# A minibinder for a helical face of a DjlA-like domain

A leucine sits at the centre of this site, surrounded by other nonpolar side chains and a rim of charged and polar ones. The target is a co-chaperone DjlA N-terminal domain-containing protein from an Acidobacteriota bacterium, and the binder is a helical protein of 69 residues.

Target sequence: MTPEESHSLSSNEMTAAETIRMELQMLHEMDPSAARLLEALACVLARVAGADSEICDRETLQMEGTLMRLAELPPAQAVLAVEIAKQRNCLGGAGYTAAISRDLRRRTDPRYRLQLLHSLVDVACADGDLCVLEEAAILRIAAELGFSRNLADELIEESQRSIRA

Starting binder: RRAKIIELATSGASPRLARLYAAALDMGIPADEVLEAVEEKYEEEDDGDDLSEDEIVRIFIDVFFELFQ

Folding the sequences together gives this model.
């Protein structure tokens, strides 16, 4: 008996991930493609913001603002989407997050992804400090979105400089 | 035991829950229905010990989607 052959052994775990997408889709009468984009944005934001600790109020507000801009959500829906992302375990395994980042790359152009990368850095720096785990998460996601290490480093330095000012 | 969820959502004691409650109202969910349903589930999961804010928010979200049409 082999322990694994690409079959899911727990439909409850798969159902949890599908529940997040369905809930996000219900918030704003959107087609499945828009719902996948919203899921990807919310999960990536939550992964960065929660990399080393609980997501604070400042990070939460930044995540909401990002969804309002990039997913065009109304304010009420953005509040719910962020809380869904925090609660429904968009902080799951690194493999899930990597797949989500690659899906973003396929669905979006580079200018959109650059706006997302800026937002990820701003969220991570919202409380004044950028920790090693948050920085590592940003660098990993930037690479998966198709950006160079140099560009990601420049955005991080710029955001830290702005907060210190 | 008083209506703890109503107090948390309306008094400012939990800004996070208050913001969720305000968002649900903006989306058209009847105010009293959502808080009563959350209170019921809160009591089912807790016999007098406080649930964490995260657990209350989880319950709120579950209730929201049961009521949202």
């Amino acid at each position: 008996m082999t322990p694994e052959e690409s079959h899911s052994l727990s439909s409850n775990e798969m159902t949890a991930a599908e529940t997040i997408r369905m809930e996000l889709q219900m918030l704003h009468e959107m087609d499945p493609s828009a719902a996948r984009l919203l899921e990807a944005l919310a999960c990536v934001l939550a992964r960065v913001a929660g990399a080393d600790s609980e997501i604070c109020d400042r990070e939460t507000l930044q995540m909401e603002g990002t969804l309002m801009r990039l997913a065009e959500l109304p304010p009420a829906q953005a509040v719910l989407a962020v809380e869904i992302a925090k609660q429904r375990n968009c902080l799951g395994g690194a493999g899930y997050t990597a797949a989500i980042s690659r899906d973003l790359r396929r669905r979006t152009d580079p200018r959109y992804r650059l706006q997302l990368l800026h937002s990820l850095v701003d969220v991570a720096c919202a409380d004044g400090d950028l920790c090693v785990l948050e920085e590592a998460a940003i660098l990993r996601i930037a690479a998966e979105l198709g950006f160079s290490r140099n560009l990601a480093d420049e955005l991080i330095e710029e955001s830290q400089r702005s907060i210190r000012a | 035991r008083r209506a703890k969820i109503i107090e948390l959502a309306t008094s400012g004691a939990s800004p996070r829950l208050a913001r969720l409650y305000a968002a649900a109202l903006d989306m058209g969910i009847p105010a009293d229905e959502v808080l009563e349903a959350v209170e019921e589930k809160y009591e089912e999961e807790d016999d007098g010990d406080d649930l964490s804010e995260d657990e209350i928010v989880r319950i709120f979200i579950d209730v929201f989607f049961e009521l949202f049409q």

That leucine is target Leu80, which the binder meets with helices 2 and 4. All structures and effects on binding described here are computed by a model, and none is measured in a laboratory. Each trial alters the current lead, initially the starting binder, and is compared with it.

## Helix 4 and a salt bridge from helix 2

Trial 1, p.Ile61Leu/p.Phe65Leu/p.Phe68Arg, outperforms the start in silico and becomes the current lead. Binder Leu61 keeps the isoleucine's contacts with target Glu83, Ile84 and Gln87, while Leu65 retains target Glu23, Met26 and Ile84 but loses Leu27. Arg68 still rests against target Met26 and adds hydrogen bonds to the backbone of Met26 and Leu27. Those bonds may explain the gain, but the changes arrive together.

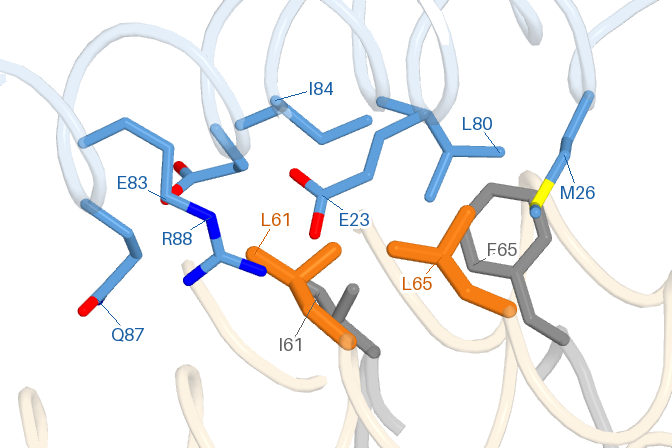
p.Ile61Leu/p.Phe65Leu, with old side chains gray, new ones orange, and target residues including Met26, Ile84 and Gln87 blue. The close-ups each come from a single predicted structure, whose polar contacts are dashed; the description keeps to bonds found in a majority of the models.

Trial 2, p.Arg19Phe/p.Leu61Ile/p.Glu66Phe, is far less likely to bind, by the model, which cannot place it reliably. Binder Ile61 only restores the starting residue, and Glu66 has no consistent target partner. The likeliest cause is the loss of Arg19's salt bridge to target Glu64, although Phe66 could contribute.

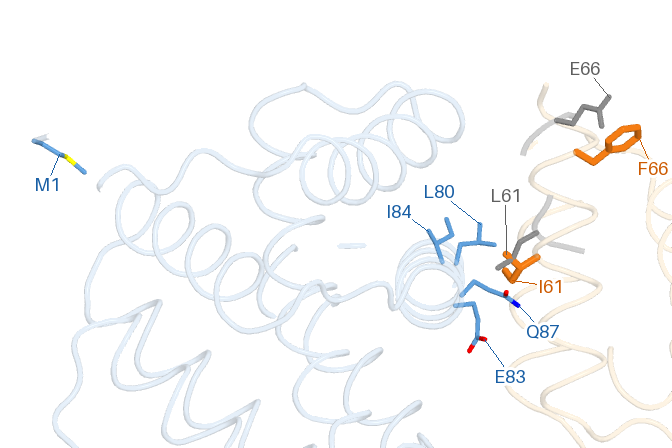
p.Leu61Ile/p.Glu66Phe, with target Leu80, Glu83, Ile84 and Gln87.

In trial 3, p.Arg19Lys/p.Leu65Asp/p.Glu66Phe, predicted affinity is much lower. Binder Lys19 preserves the bridge to target Glu64, and Phe66 makes no lasting contact. Asp65 gives up target Met26 and Ile84 and brings a negative charge against Glu23, while binder Arg68 loses part of its hold. Repulsion and lost packing at position 65 are plausible causes.

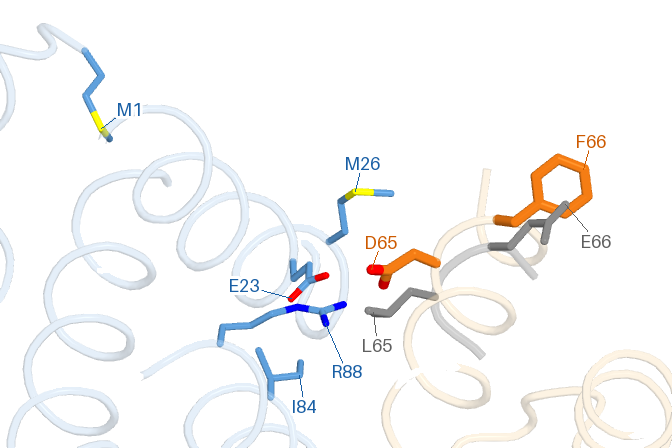
p.Leu65Asp/p.Glu66Phe, with target Glu23, Met26, Ile84 and Arg88.

## Helix 2 beside target Ala76 and Leu80

Trial 4, p.Asp26Glu, is predicted to be harmless but no improvement, and is not kept. Either acid lies against target Ala76, so the extra methylene apparently reaches nothing new.

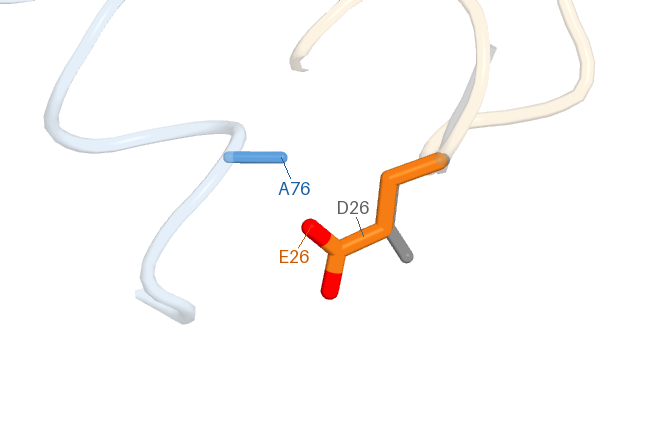
p.Asp26Glu, with target Ala76.

Trial 5, p.Ala23Tyr, is computed to be strongly unfavorable. The binder's alanine nestles among target Ala76, Val79 and Leu80. Tyrosine loses Val79 and forms a hydrogen bond to the backbone of target Leu27, while binder Met27 parts from target Leu27 and Ala76. The ring seems too large for the space and shifts the binder, a cost that a new salt bridge from Arg68 to target Glu29 does not repay.

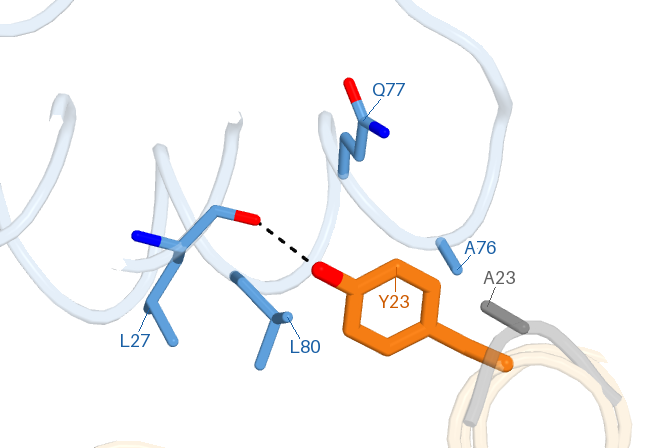
p.Ala23Tyr, with target Leu27, Ala76, Gln77 and Leu80, the old binder overlaid on the new pose.

With p.Ala24Ile in trial 6, predicted affinity is higher, and this design becomes the current lead. The alanine has no regular contact with the target, and isoleucine only grazes target Leu80. Packing is actually lost between binder Arg16 and target Glu83, and between binder Met27 and target Ala76. The contacts hardly explain the gain; the larger side chain may fill space within the binder.

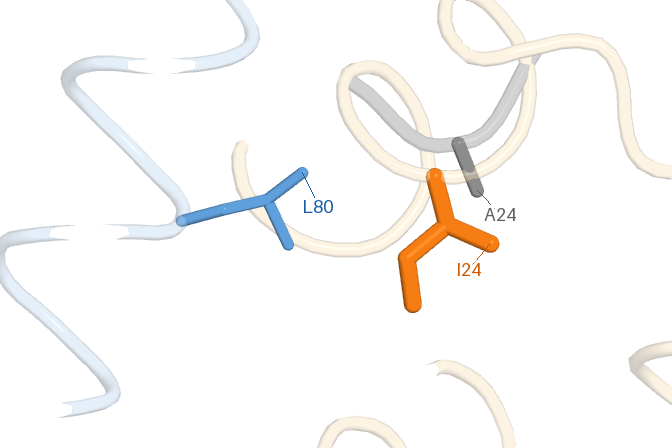
p.Ala24Ile, with target Leu80.

## Target Gln87 and the nonpolar centre

Trial 7, p.Asp54Asn, performs about like the current lead in silico and is set aside. Both residues make the same hydrogen bonds to target Gln87, including one through the backbone, which suggests that the charge is dispensable.

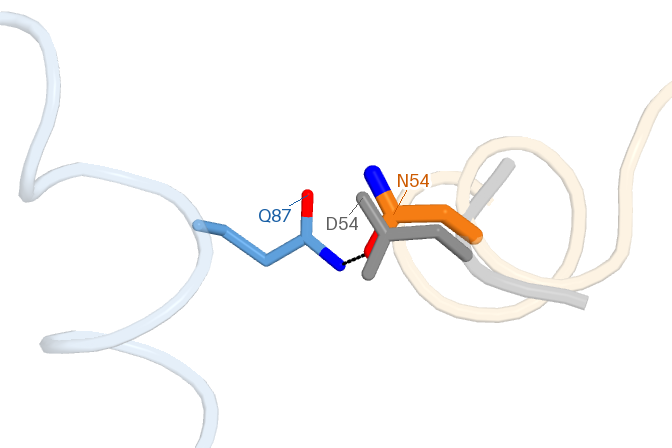
p.Asp54Asn, with target Gln87.

Trial 8, p.Leu20Ile/p.Asp32Glu/p.Leu65Phe, leaves predicted affinity about level, so the current lead stands. Binder Ile20 trades faint contacts with target Val79, Leu80 and Glu83 for firmer contact with Glu83 alone. Phe65 reaches target Ile84, which Leu65 no longer does in the current lead, and position 32 stays out of the interface. Binder Arg58 gains a salt bridge to target Glu23 as binder Asp62 loses its bridge to target Arg88, so gains and losses may cancel.

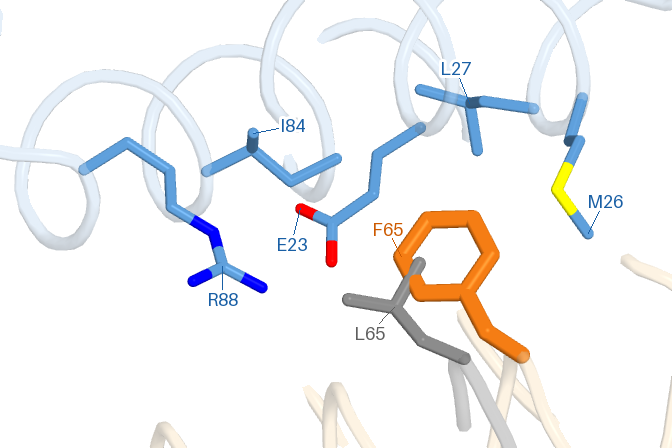
p.Leu65Phe, with target Glu23, Met26, Leu27, Ile84 and Arg88.

Trial 9, p.Leu20Val/p.Ile24Asp/p.Asp54Asn, is predicted to be very harmful, and no dependable complex emerges. Asn54 is neutral alone, so suspicion falls on helix 2. Valine shortens one side chain near target Leu80, and aspartate puts a charge in place of another, probably where water cannot easily reach it.

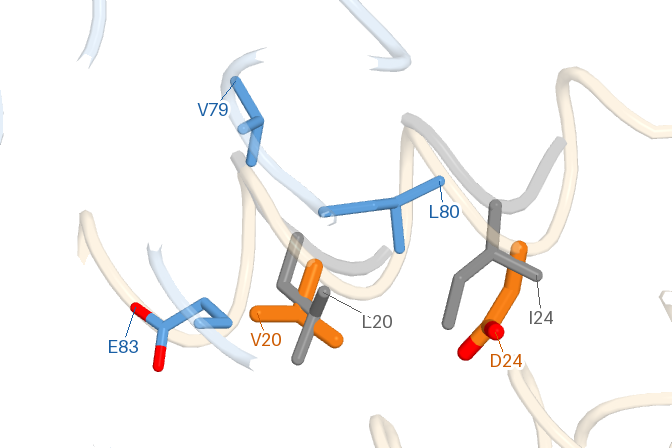
p.Leu20Val/p.Ile24Asp overlaid on the earlier pose, with target Val79, Leu80 and Glu83.

Trial 10, p.Met27Tyr, underperforms in silico. Tyrosine keeps the methionine's contacts with target Leu27, Gln77 and Leu80 and adds hydrogen bonds to the target backbone at Met26 and Leu27. However, binder Ala23 loses target Leu80, and binder Leu65 and Gln69 both lose target Met26. A rigid ring may fit less easily than flexible methionine, costing more in nearby packing than its hydrogen bonds return.

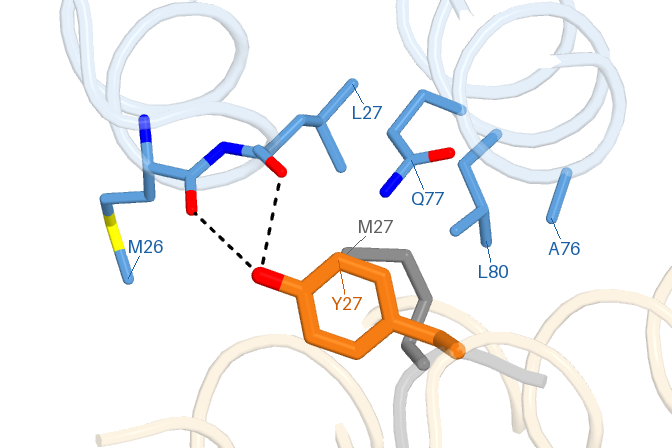
p.Met27Tyr, with target Met26, Leu27, Gln77 and Leu80.

In trial 11, p.Leu65Phe alone is computed to be neutral and is not carried forward. The ring adds target Ile84 to the leucine's contacts with Glu23 and Met26. In exchange, binder Met27 and Arg68 lose some packing and Asp62 loses its salt bridge. Position 65 appears to accept either nonpolar side chain.

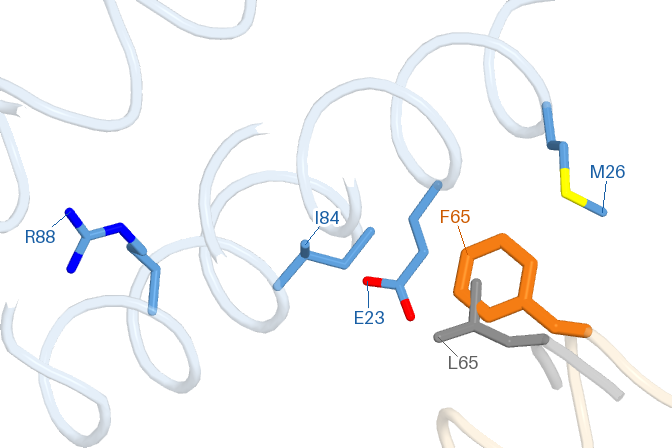
p.Leu65Phe, with target Glu23, Met26, Ile84 and Arg88.

Trial 12, p.Phe64His, makes the design less likely to bind, by the model. Phenylalanine presses against target Leu27 and Leu80, whereas histidine only brushes them, and binder Ala23, Asp62 and Arg68 also lose contacts. The smaller, more polar ring is probably a poor cover for these leucines.

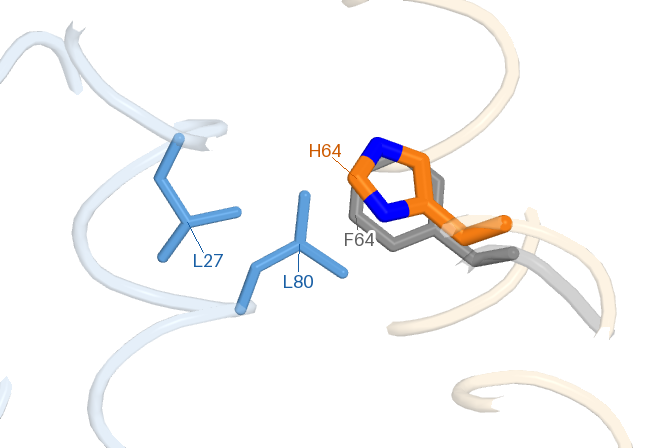
p.Phe64His, with target Leu27 and Leu80.

## The rim salt bridges and the packing between them

Trial 13, p.Arg19Tyr, gives much lower predicted affinity, with no trustworthy placement of the binder. Tyrosine has no positive charge to pair with target Glu64. This single change points to the arginine's salt bridge as an anchor and supports the reading of trial 2.

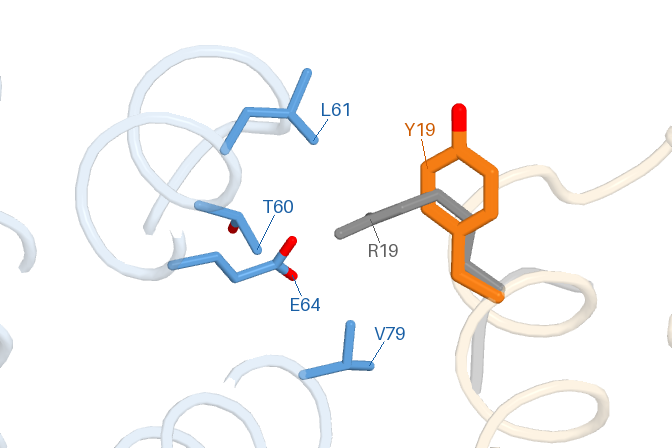
p.Arg19Tyr overlaid on the earlier pose, with target Thr60, Leu61, Glu64 and Val79.

Trial 14, p.Arg19Ile/p.Ala23Ile/p.Phe64Pro, underperforms severely in silico and leaves the binding mode uncertain. Any of the changes could be responsible. Binder Ile19 cannot pair with target Glu64, Ile23 may crowd the alanine's niche, and Pro64 removes the ring from target Leu27 and Leu80 while probably distorting helix 4.

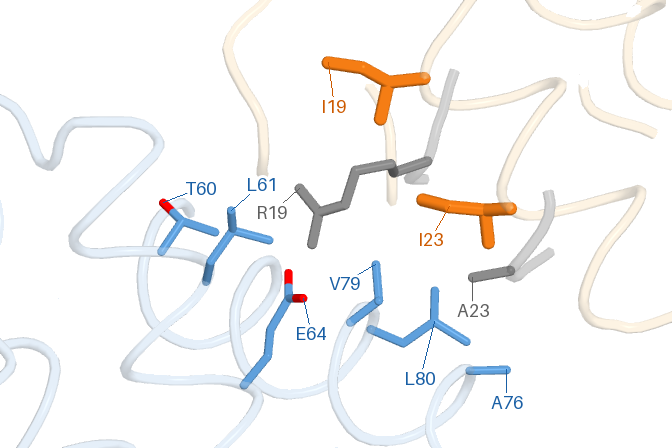
p.Arg19Ile/p.Ala23Ile overlaid on the earlier pose, with target Glu64, Ala76, Val79 and Leu80.

Trial 15, p.Asp62Ser, is computed to be unfavorable. The aspartate's salt bridge to target Arg88 disappears, and serine finds no replacement. The bridge seems useful, though its loss is tolerated in trials 8 and 11, perhaps because new contacts compensate there.

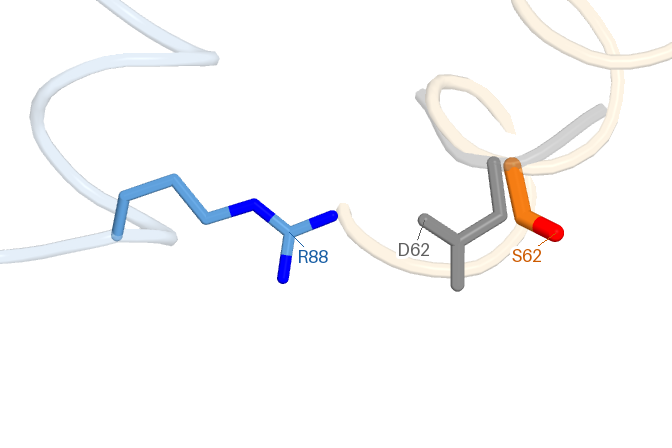
p.Asp62Ser, with target Arg88.

Trial 16, p.Leu20Met/p.Ile24Phe/p.Leu61Tyr, is predicted to be highly harmful, and the model settles on no clear complex. In the current lead, Leu20 and Ile24 skim target Leu80, and binder Leu61 lies against target Ile84 and Gln87. Longer or bulkier side chains may overfill this region, but no single change can be blamed.

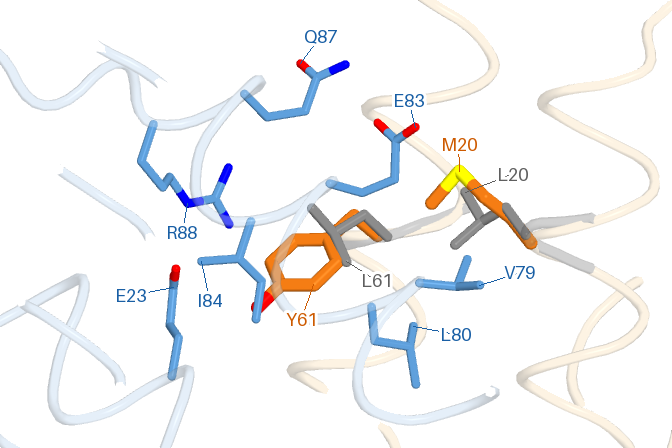
p.Leu20Met/p.Leu61Tyr overlaid on the earlier pose, with target Leu80, Glu83, Ile84 and Gln87.

## The whole interface

The best design overall is that of trial 6. It carries p.Ala24Ile/p.Ile61Leu/p.Phe65Leu/p.Phe68Arg, has higher predicted affinity than the start, and forms a confidently modelled interface.

Final binder: RRAKIIELATSGASPRLARLYAAILDMGIPADEVLEAVEEKYEEEDDGDDLSEDEIVRIFLDVFLELRQ

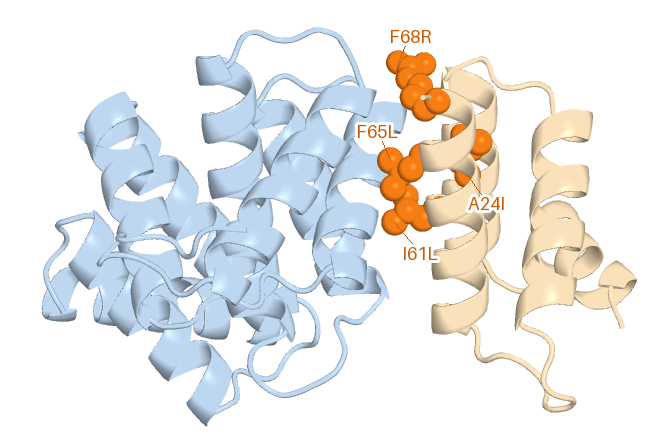
The final complex, with the target pale blue, the binder pale orange, and side chains that differ from the start as orange spheres.

The predictions favor a closely fitted nonpolar surface over target Met26, Leu27, Leu80 and Ile84. On the binder, this means a small Ala23, an aliphatic Ile24, a flexible Met27, an aromatic Phe64, leucine at 61, and leucine or phenylalanine at 65.

Around that centre they favor complementary charges, above all binder Arg19 opposite target Glu64, and then binder Asp62 opposite target Arg88. Binder Arg16 pairs with target Glu83 and binder Arg68 bonds to the target backbone, though neither is tested alone. Aspartate and asparagine serve equally at binder position 54, beside target Gln87.

The predictions argue against an uncharged residue at binder position 19, tyrosine at 23 or 27, serine at 62 and histidine at 64. Less certainly, because the evidence comes from combined changes, they also argue against acids at 24 or 65, proline in helix 4, and several bulky additions to the centre at once.